Mutating a nanobody against the toxin RelE

The target is the addiction module toxin RelE from an unclassified member of the Chloroflexota.

Target sequence: MSYNIKISRKAEKEIAHLPSKIRRQVVEKILSLENNPYSQDIKQLKGEKDAYRVDSGEYRILFYLDNQVKEVTIFRVKHRRDVYRNL

Starting nanobody, numbered sequentially along the chain: EVQLVESGGGLVQAGESLRLSCAASGSISSFWSLGWYRQPPGKQREGVAAIILIDIIIYAESVKGRFAISKANAKNTVYLQMNSLRPEDTAVYYCKVSNSVNSYWGQGTQVTVSS

Computed backbone of the complex, before any changes:
């Protein structure tokens, strides 16, 4: 079972600004969602339908999950202390 | 809309090398992922190698040290150098590219490694 992963342009920019070691760890975590997002330690975001998070170190990867079309859309990658500034 | 055409597959003996090419009909610079996948006979498609966000290169554990992914932006082409081929590398190899909106797949090229 395989999910197609999309990354929004905002998330791409956020990932690109990470230090190189952290950027690699984040990308590896994102790609791990391709096989089965539910095999990862994902958590649903409060008050949001179909929005989830998974962590890579101090960074949170925020995504929408659409099980009908098997699609994961990464929409933000933020340091955990900054996650609430835009919600 | 981007079309991908793979080439370079064929029949080789174990221990030999092949180089796959994936020519894109347009610029590959906007894609966050450029990758190779394979589908062995009777098995699910699996990731082989990818270039992510320009400079992050990821390989499947089974191909590390034997395969090398690269790209030529001026030619809009992604390559897969496959060395020390084994019979278990037999598969249809697919090129896949992804941007923020779409993923595109090539039609695939057969690689058959005989012992």
């Amino acid at each position: 079972m395989s999910y197609n992963i999309k990354i929004s342009r905002k998330a791409e920019k956020e990932i690109a600004h990470l230090p190189s070691k952290i950027r690699r760890q984040v990308v590896e975590k994102i790609l791990s969602l391709e096989n089965n997002p539910y095999s990862q330690d994902i958590k649903q975001l409060k008050g949001e339908k179909d929005a989830y998070r998974v962590d890579s170190g101090e960074y949170r990867i925020l995504f929408y999950l659409d099980n009908q079309v098997k699609e994961v859309t990464i929409f933000r990658v933020k340091h955990r202390r900054d996650v609430y500034r835009n919600l | 809309e981007v079309q991908l055409v793979e080439s370079g597959g064929g029949l080789v003996q174990a221990g030999e090398s092949l180089r796959l090419s994936c020519a894109a009909s347009g610029s590959i610079s906007s894609f966050w992922s450029l990758g190779w996948y394979r589908q062995p006979p009777g098995k699910q498609r699996e990731g082989v190698a990818a270039i992510i966000l320009i400079d992050i290169i990821i390989y499947a554990e089974s191909v590390k040290g034997r395969f090398a992914i690269s790209k030529a932006n001026a030619k809009n082409t992604v390559y897969l150098q496959m060395n020390s081929l084994r019979p278990e590398d037999t598969a249809v190899y697919y090129c896949k590219v992804s941007n923020s909106v779409n993923s595109y797949w090539g039609q695939g090229t057969q690689v058959t490694v005989s012992s």

All structures and all effects of mutation described here are computed predictions, not measurements.

Round 1. The mutation S103H changes a CDR3 serine that hydrogen-bonds to target N4. If it is engineered into the nanobody, RelE is predicted to find an essentially unchanged partner. The histidine gives up the hydrogen bond and lies against target N4, I5 and K6, so the added packing may simply offset the lost bond. The starting design remains the parent, the best design so far.

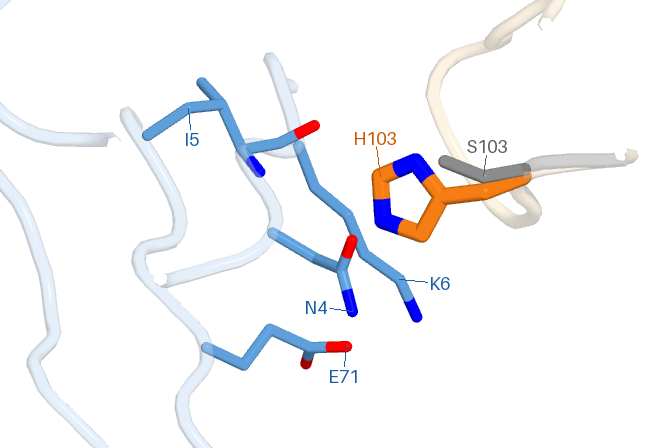
S103H near target N4, I5, K6 and E71, with the old side chain in gray, the new one in orange and target residues in blue. Each close-up shows one of several predicted models, with close polar atoms joined by dashes; the text goes by what most predictions agree on, which may be fewer bonds.

Round 2. V101L lengthens a CDR3 residue whose backbone hydrogen-bonds to target K6. The predicted result is binding largely unaffected. Leucine makes the same bond and adds no contact, as is reasonable when the interaction belongs to the main chain. The parent keeps V101.

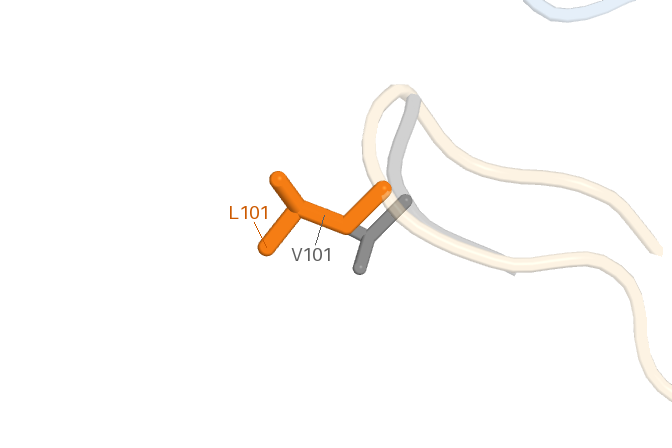
V101L, with no target residue close enough to be drawn.

Round 3. I57W places a large aromatic ring in CDR2, where the isoleucine forms a backbone hydrogen bond to target R24. The expectation is that this leaves binding about where it was. The bond persists and the ring finds nothing on RelE to pack against, which suggests that this side chain points away from the interface. The mutation is not retained.

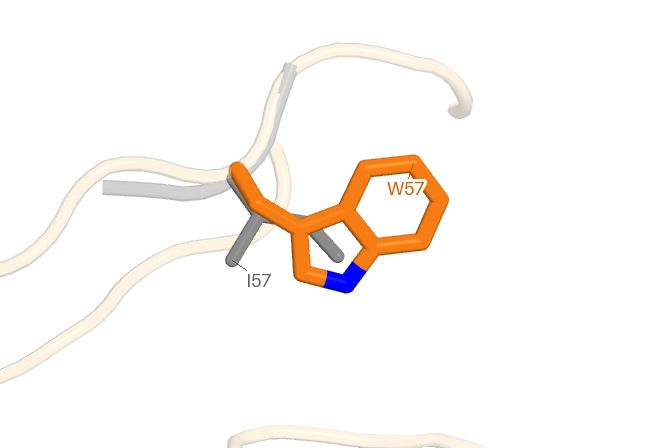
I57W, with no target residue near enough to appear.

Round 4. Two CDR2 mutations, I52V and L53I, are made together. In the parent, I52 rests against target V27 and L31, and L53 touches target I15, all of them helix residues. The pair pushes predicted binding sharply upward. V52 keeps only the V27 contact, while I53 reaches both I15 and A16, and the neighboring binder residue I54 now meets A16 too. The loop probably sits more closely on this hydrophobic surface, although this round cannot divide the credit between the mutations. The double mutant becomes the parent.

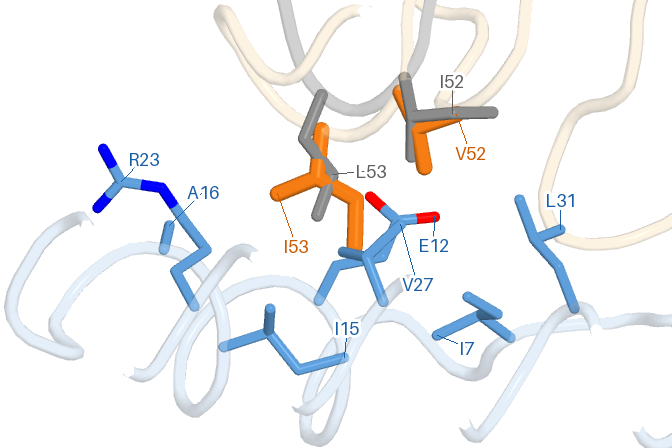
I52V and L53I among target I7, E12, I15, A16, R23, V27 and L31.

Round 5. W32F shrinks a CDR1 aromatic residue that covers target I5 and I7 on a strand and E12 on a helix. With this mutation, RelE is predicted to find the nanobody a looser partner. Phenylalanine retains I7 and E12 but trades I5 for K6, and binder I58 picks up target L31. The larger ring system of tryptophan likely spans this patch better, including the nonpolar I5. W32 stays.

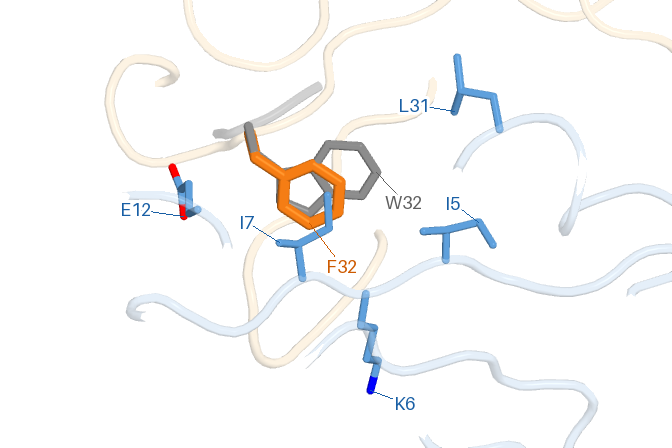
W32F beside target I5, K6, I7, E12 and L31.

Round 6. I57G removes the side chain from the CDR2 residue whose backbone bonds to target R24. The computed outcome is little or no change in binding. Glycine still makes the hydrogen bond. Since both the largest and the smallest amino acids are tolerated, the position appears to contribute through its main chain. The parent is unchanged.

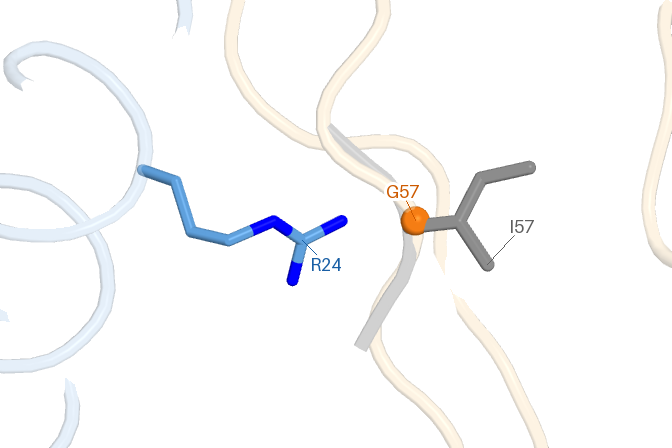
I57G next to target R24.

Round 7. I56T introduces a hydroxyl group into CDR2, where the isoleucine contacts target R23, R24 and V27. The prediction is that it strengthens binding. Threonine keeps R24 and V27 but no longer packs against R23. Elsewhere in the binder, I58 gains contacts with target V27 and L31, and Y37 with target E34. A smaller, more polar side chain plausibly suits a site flanked by two arginines and may let its neighbors settle closer. T56 is carried into the new parent.

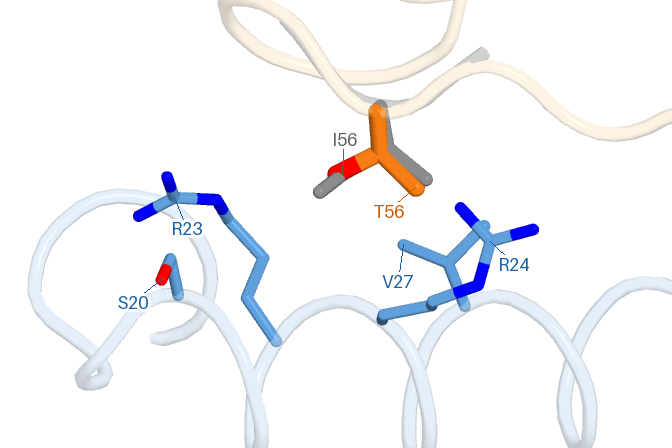
I56T with target S20, R23, R24 and V27.

Round 8. I58L moves the branch point of a CDR2 side chain that lies along a target helix, touching R24, V27, E28 and L31. This pushes predicted binding downward. Leucine holds only E28 and L31. Because the two residues are isomers, shape is the likely cause: branching at the β-carbon, next to the backbone, may suit this position better. The parent keeps I58.

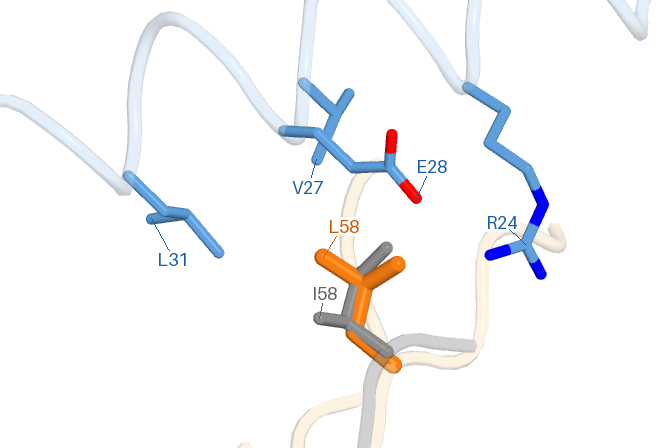
I58L against target R24, V27, E28 and L31.

Round 9. N99S shortens a CDR3 residue that only grazes target E12. If it is introduced, RelE is expected to hold the nanobody about as tightly as before. The serine has no consistent contact with the target, and a hydrogen bond appears between binder T56 and target R23 without evident benefit. Position 99 seems peripheral, and the mutation is set aside.

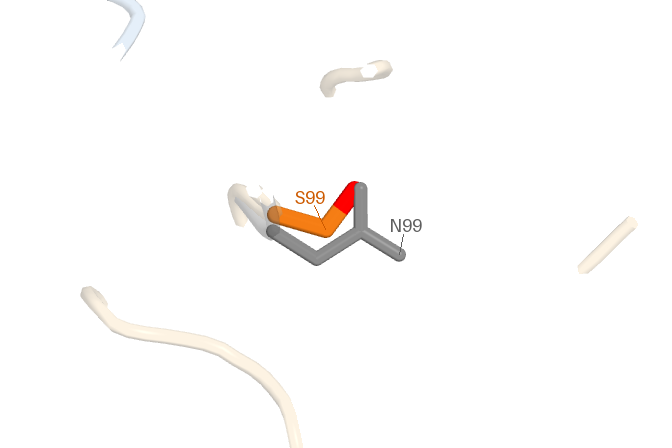
N99S, with no target residue within drawing distance.

Round 10. I53L restores the original leucine at a CDR2 position where isoleucine contacts target I15 and A16. The predicted result is much poorer binding. Leucine touches E12 and I15 but misses A16. Three other binder contacts vanish: I54 with target A16, W32 with target K6, and the hydrogen bond from K96 to target N4. The T56 bond to target R23 appears but does not compensate. This single reversal suggests that L53I supplies much of the gain in round 4, perhaps because the shape of isoleucine seats the whole loop. I53 is retained.

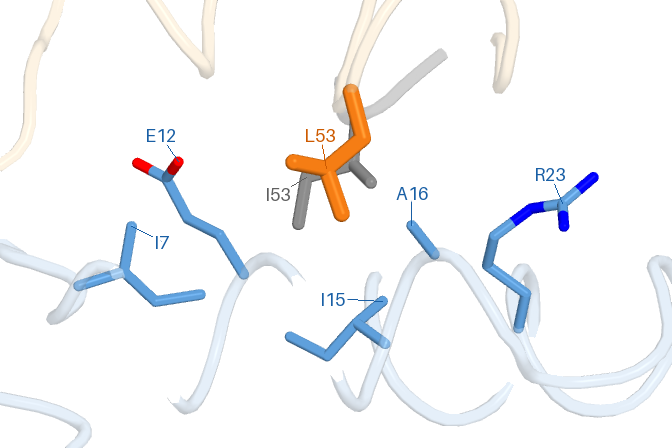
I53L among target I7, E12, I15, A16 and R23.

Round 11. V52M and I58R together lengthen two CDR2 side chains. In the parent, V52 touches target V27, and I58 touches target R24, V27, E28 and L31. The pair is expected to weaken binding severely. No reliable bound arrangement emerges, so there are no new contacts to interpret. Methionine may crowd the site, or arginine may bring charge onto a partly hydrophobic surface near target R24, but neither mutation can be singled out. Both are discarded.

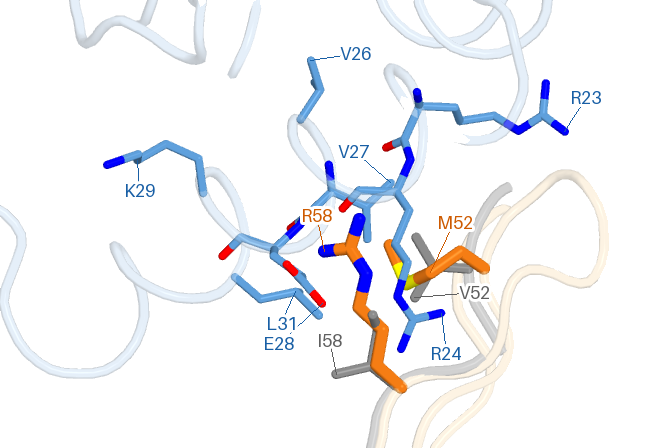
V52M and I58R laid onto the parent's pose, near target R23, R24, V27, E28 and L31.

Round 12. I58V trims one carbon from the CDR2 isoleucine that spans target R24, V27, E28 and L31. Predicted binding moves in neither direction to any clear degree. Valine touches only E28 and L31, and binder T56 hydrogen-bonds to target R23. Leucine keeps the same two contacts in round 8 yet fares worse, so the packing partners do not explain the difference. The β-branch shared by valine and isoleucine may be what matters. I58 remains in the parent.

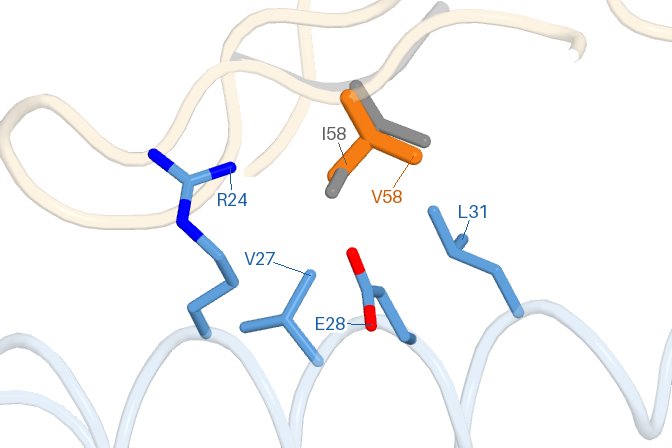
I58V against target R24, V27, E28 and L31.

Round 13. I53G and I57V reduce two CDR2 isoleucines, the first in contact with target I15 and A16, the second bonded through its backbone to target R24. With both in place, RelE is predicted to find a far looser partner. V57 keeps its bond, but G53 makes no lasting contact. Binder I54 also loses target A16, and W32 loses target I5 and K6. The mutations are not tested separately, though the tolerance of position 57 points to the missing side chain at 53 as the likelier cause. Neither is kept.

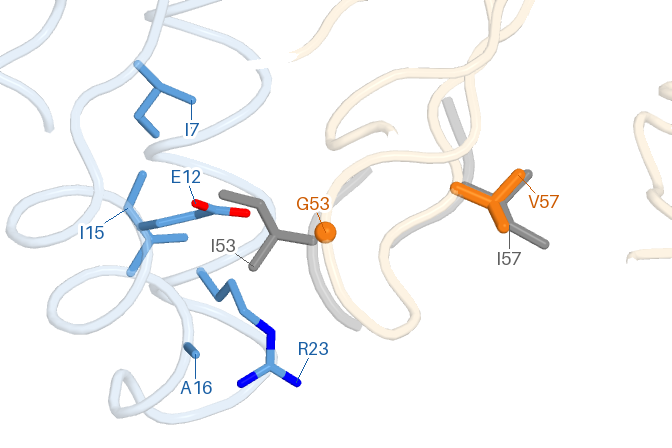
I53G and I57V, shown with target I7, E12, I15, A16 and R23.

Round 14. K96N replaces a CDR3 lysine that forms a salt bridge with target E34 and a hydrogen bond with target N4. The computed outcome is poorer binding. The short, neutral asparagine engages neither residue. In addition, binder Y37 loses its hydrogen bond and packing with E34, and S103 loses its bond to N4. The reach and charge of lysine appear to organize a small polar network, and K96 stays.

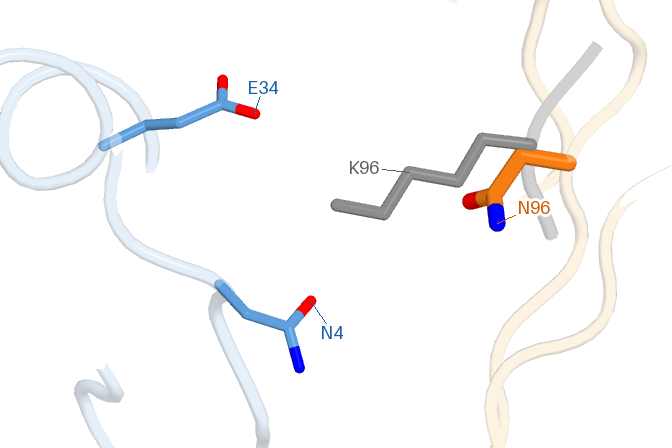
K96N with target N4 and E34.

Round 15. I53F puts an aromatic ring at the CDR2 position that rests on target I15 and A16. The prediction is that it greatly weakens binding. Phenylalanine touches target I7, E12, I15 and V27, but not A16. Although binder T56 gains the bond to target R23, it loses V27, while I54 loses target A16 and W32 loses target K6. The bulky ring probably makes its own contacts at the expense of its neighbors' fit. The parent keeps I53.

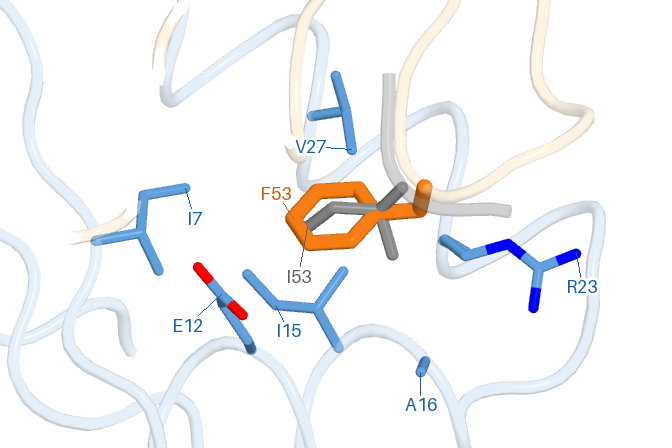
I53F among target I7, E12, I15, A16, R23 and V27.

Round 16. S33L enlarges a CDR1 serine that has no regular contact with RelE. It pushes predicted binding upward. The leucine has no such contact either, but framework residue Q44 now hydrogen-bonds to the backbone of target M1, and binder T56 to target R23. The latter bond also occurs in unimproved variants, so it is a weak explanation. The effect is presumably indirect, perhaps through packing within the nanobody beside W32. S33L is retained.

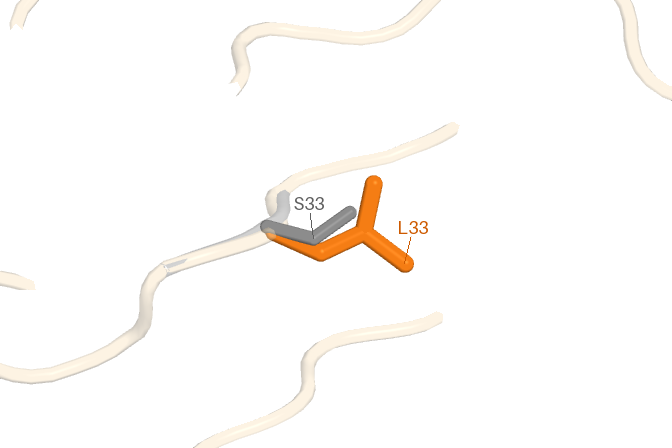
S33L, with no target residue close enough to be shown.

The best design carries S33L, I52V, L53I and I56T. It is predicted to bind far better than the starting nanobody, and its interface is modelled with confidence.

Final sequence: EVQLVESGGGLVQAGESLRLSCAASGSISSFWLLGWYRQPPGKQREGVAAIVIIDTIIYAESVKGRFAISKANAKNTVYLQMNSLRPEDTAVYYCKVSNSVNSYWGQGTQVTVSS

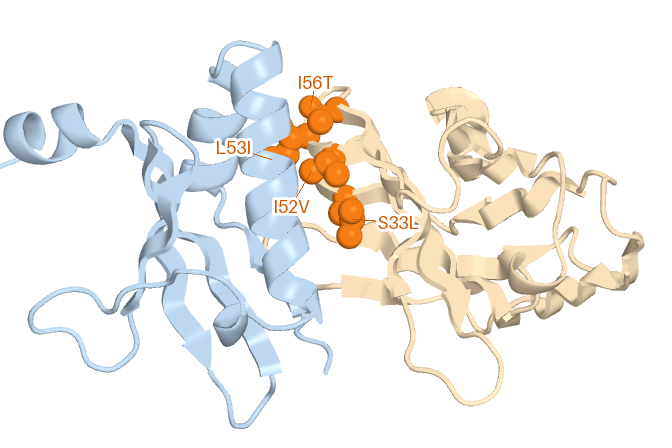
The final complex, with RelE in pale blue, the nanobody in pale orange and the side chains that differ from the start as orange spheres.

For RelE, the predictions favor compact, β-branched CDR2 side chains on the target's helices. Binder position 53 is the most demanding of those tested: isoleucine fits against target I15 and A16, and every variant that replaces it loses both its A16 contact and that of I54. Valine at 52 serves against target V27, isoleucine or valine suits 58 beside target E28 and L31, and threonine is preferred at 56 by target R23 and R24. Binder D55 makes a salt bridge with R23, though it is never varied.

Outside CDR2, the predictions favor tryptophan at 32 over target I5, I7 and E12, leucine at 33, and lysine at 96, which joins Y37 and S103 in bonding to target E34 and N4. Positions 57 and 101 act through their backbones and, like 99 and 103, accept the single substitutions tried without gain. The changes they disfavor are leucine, phenylalanine and probably glycine at 53, leucine at 58, methionine at 52 combined with arginine at 58, a smaller ring at 32, and a short, neutral side chain at 96.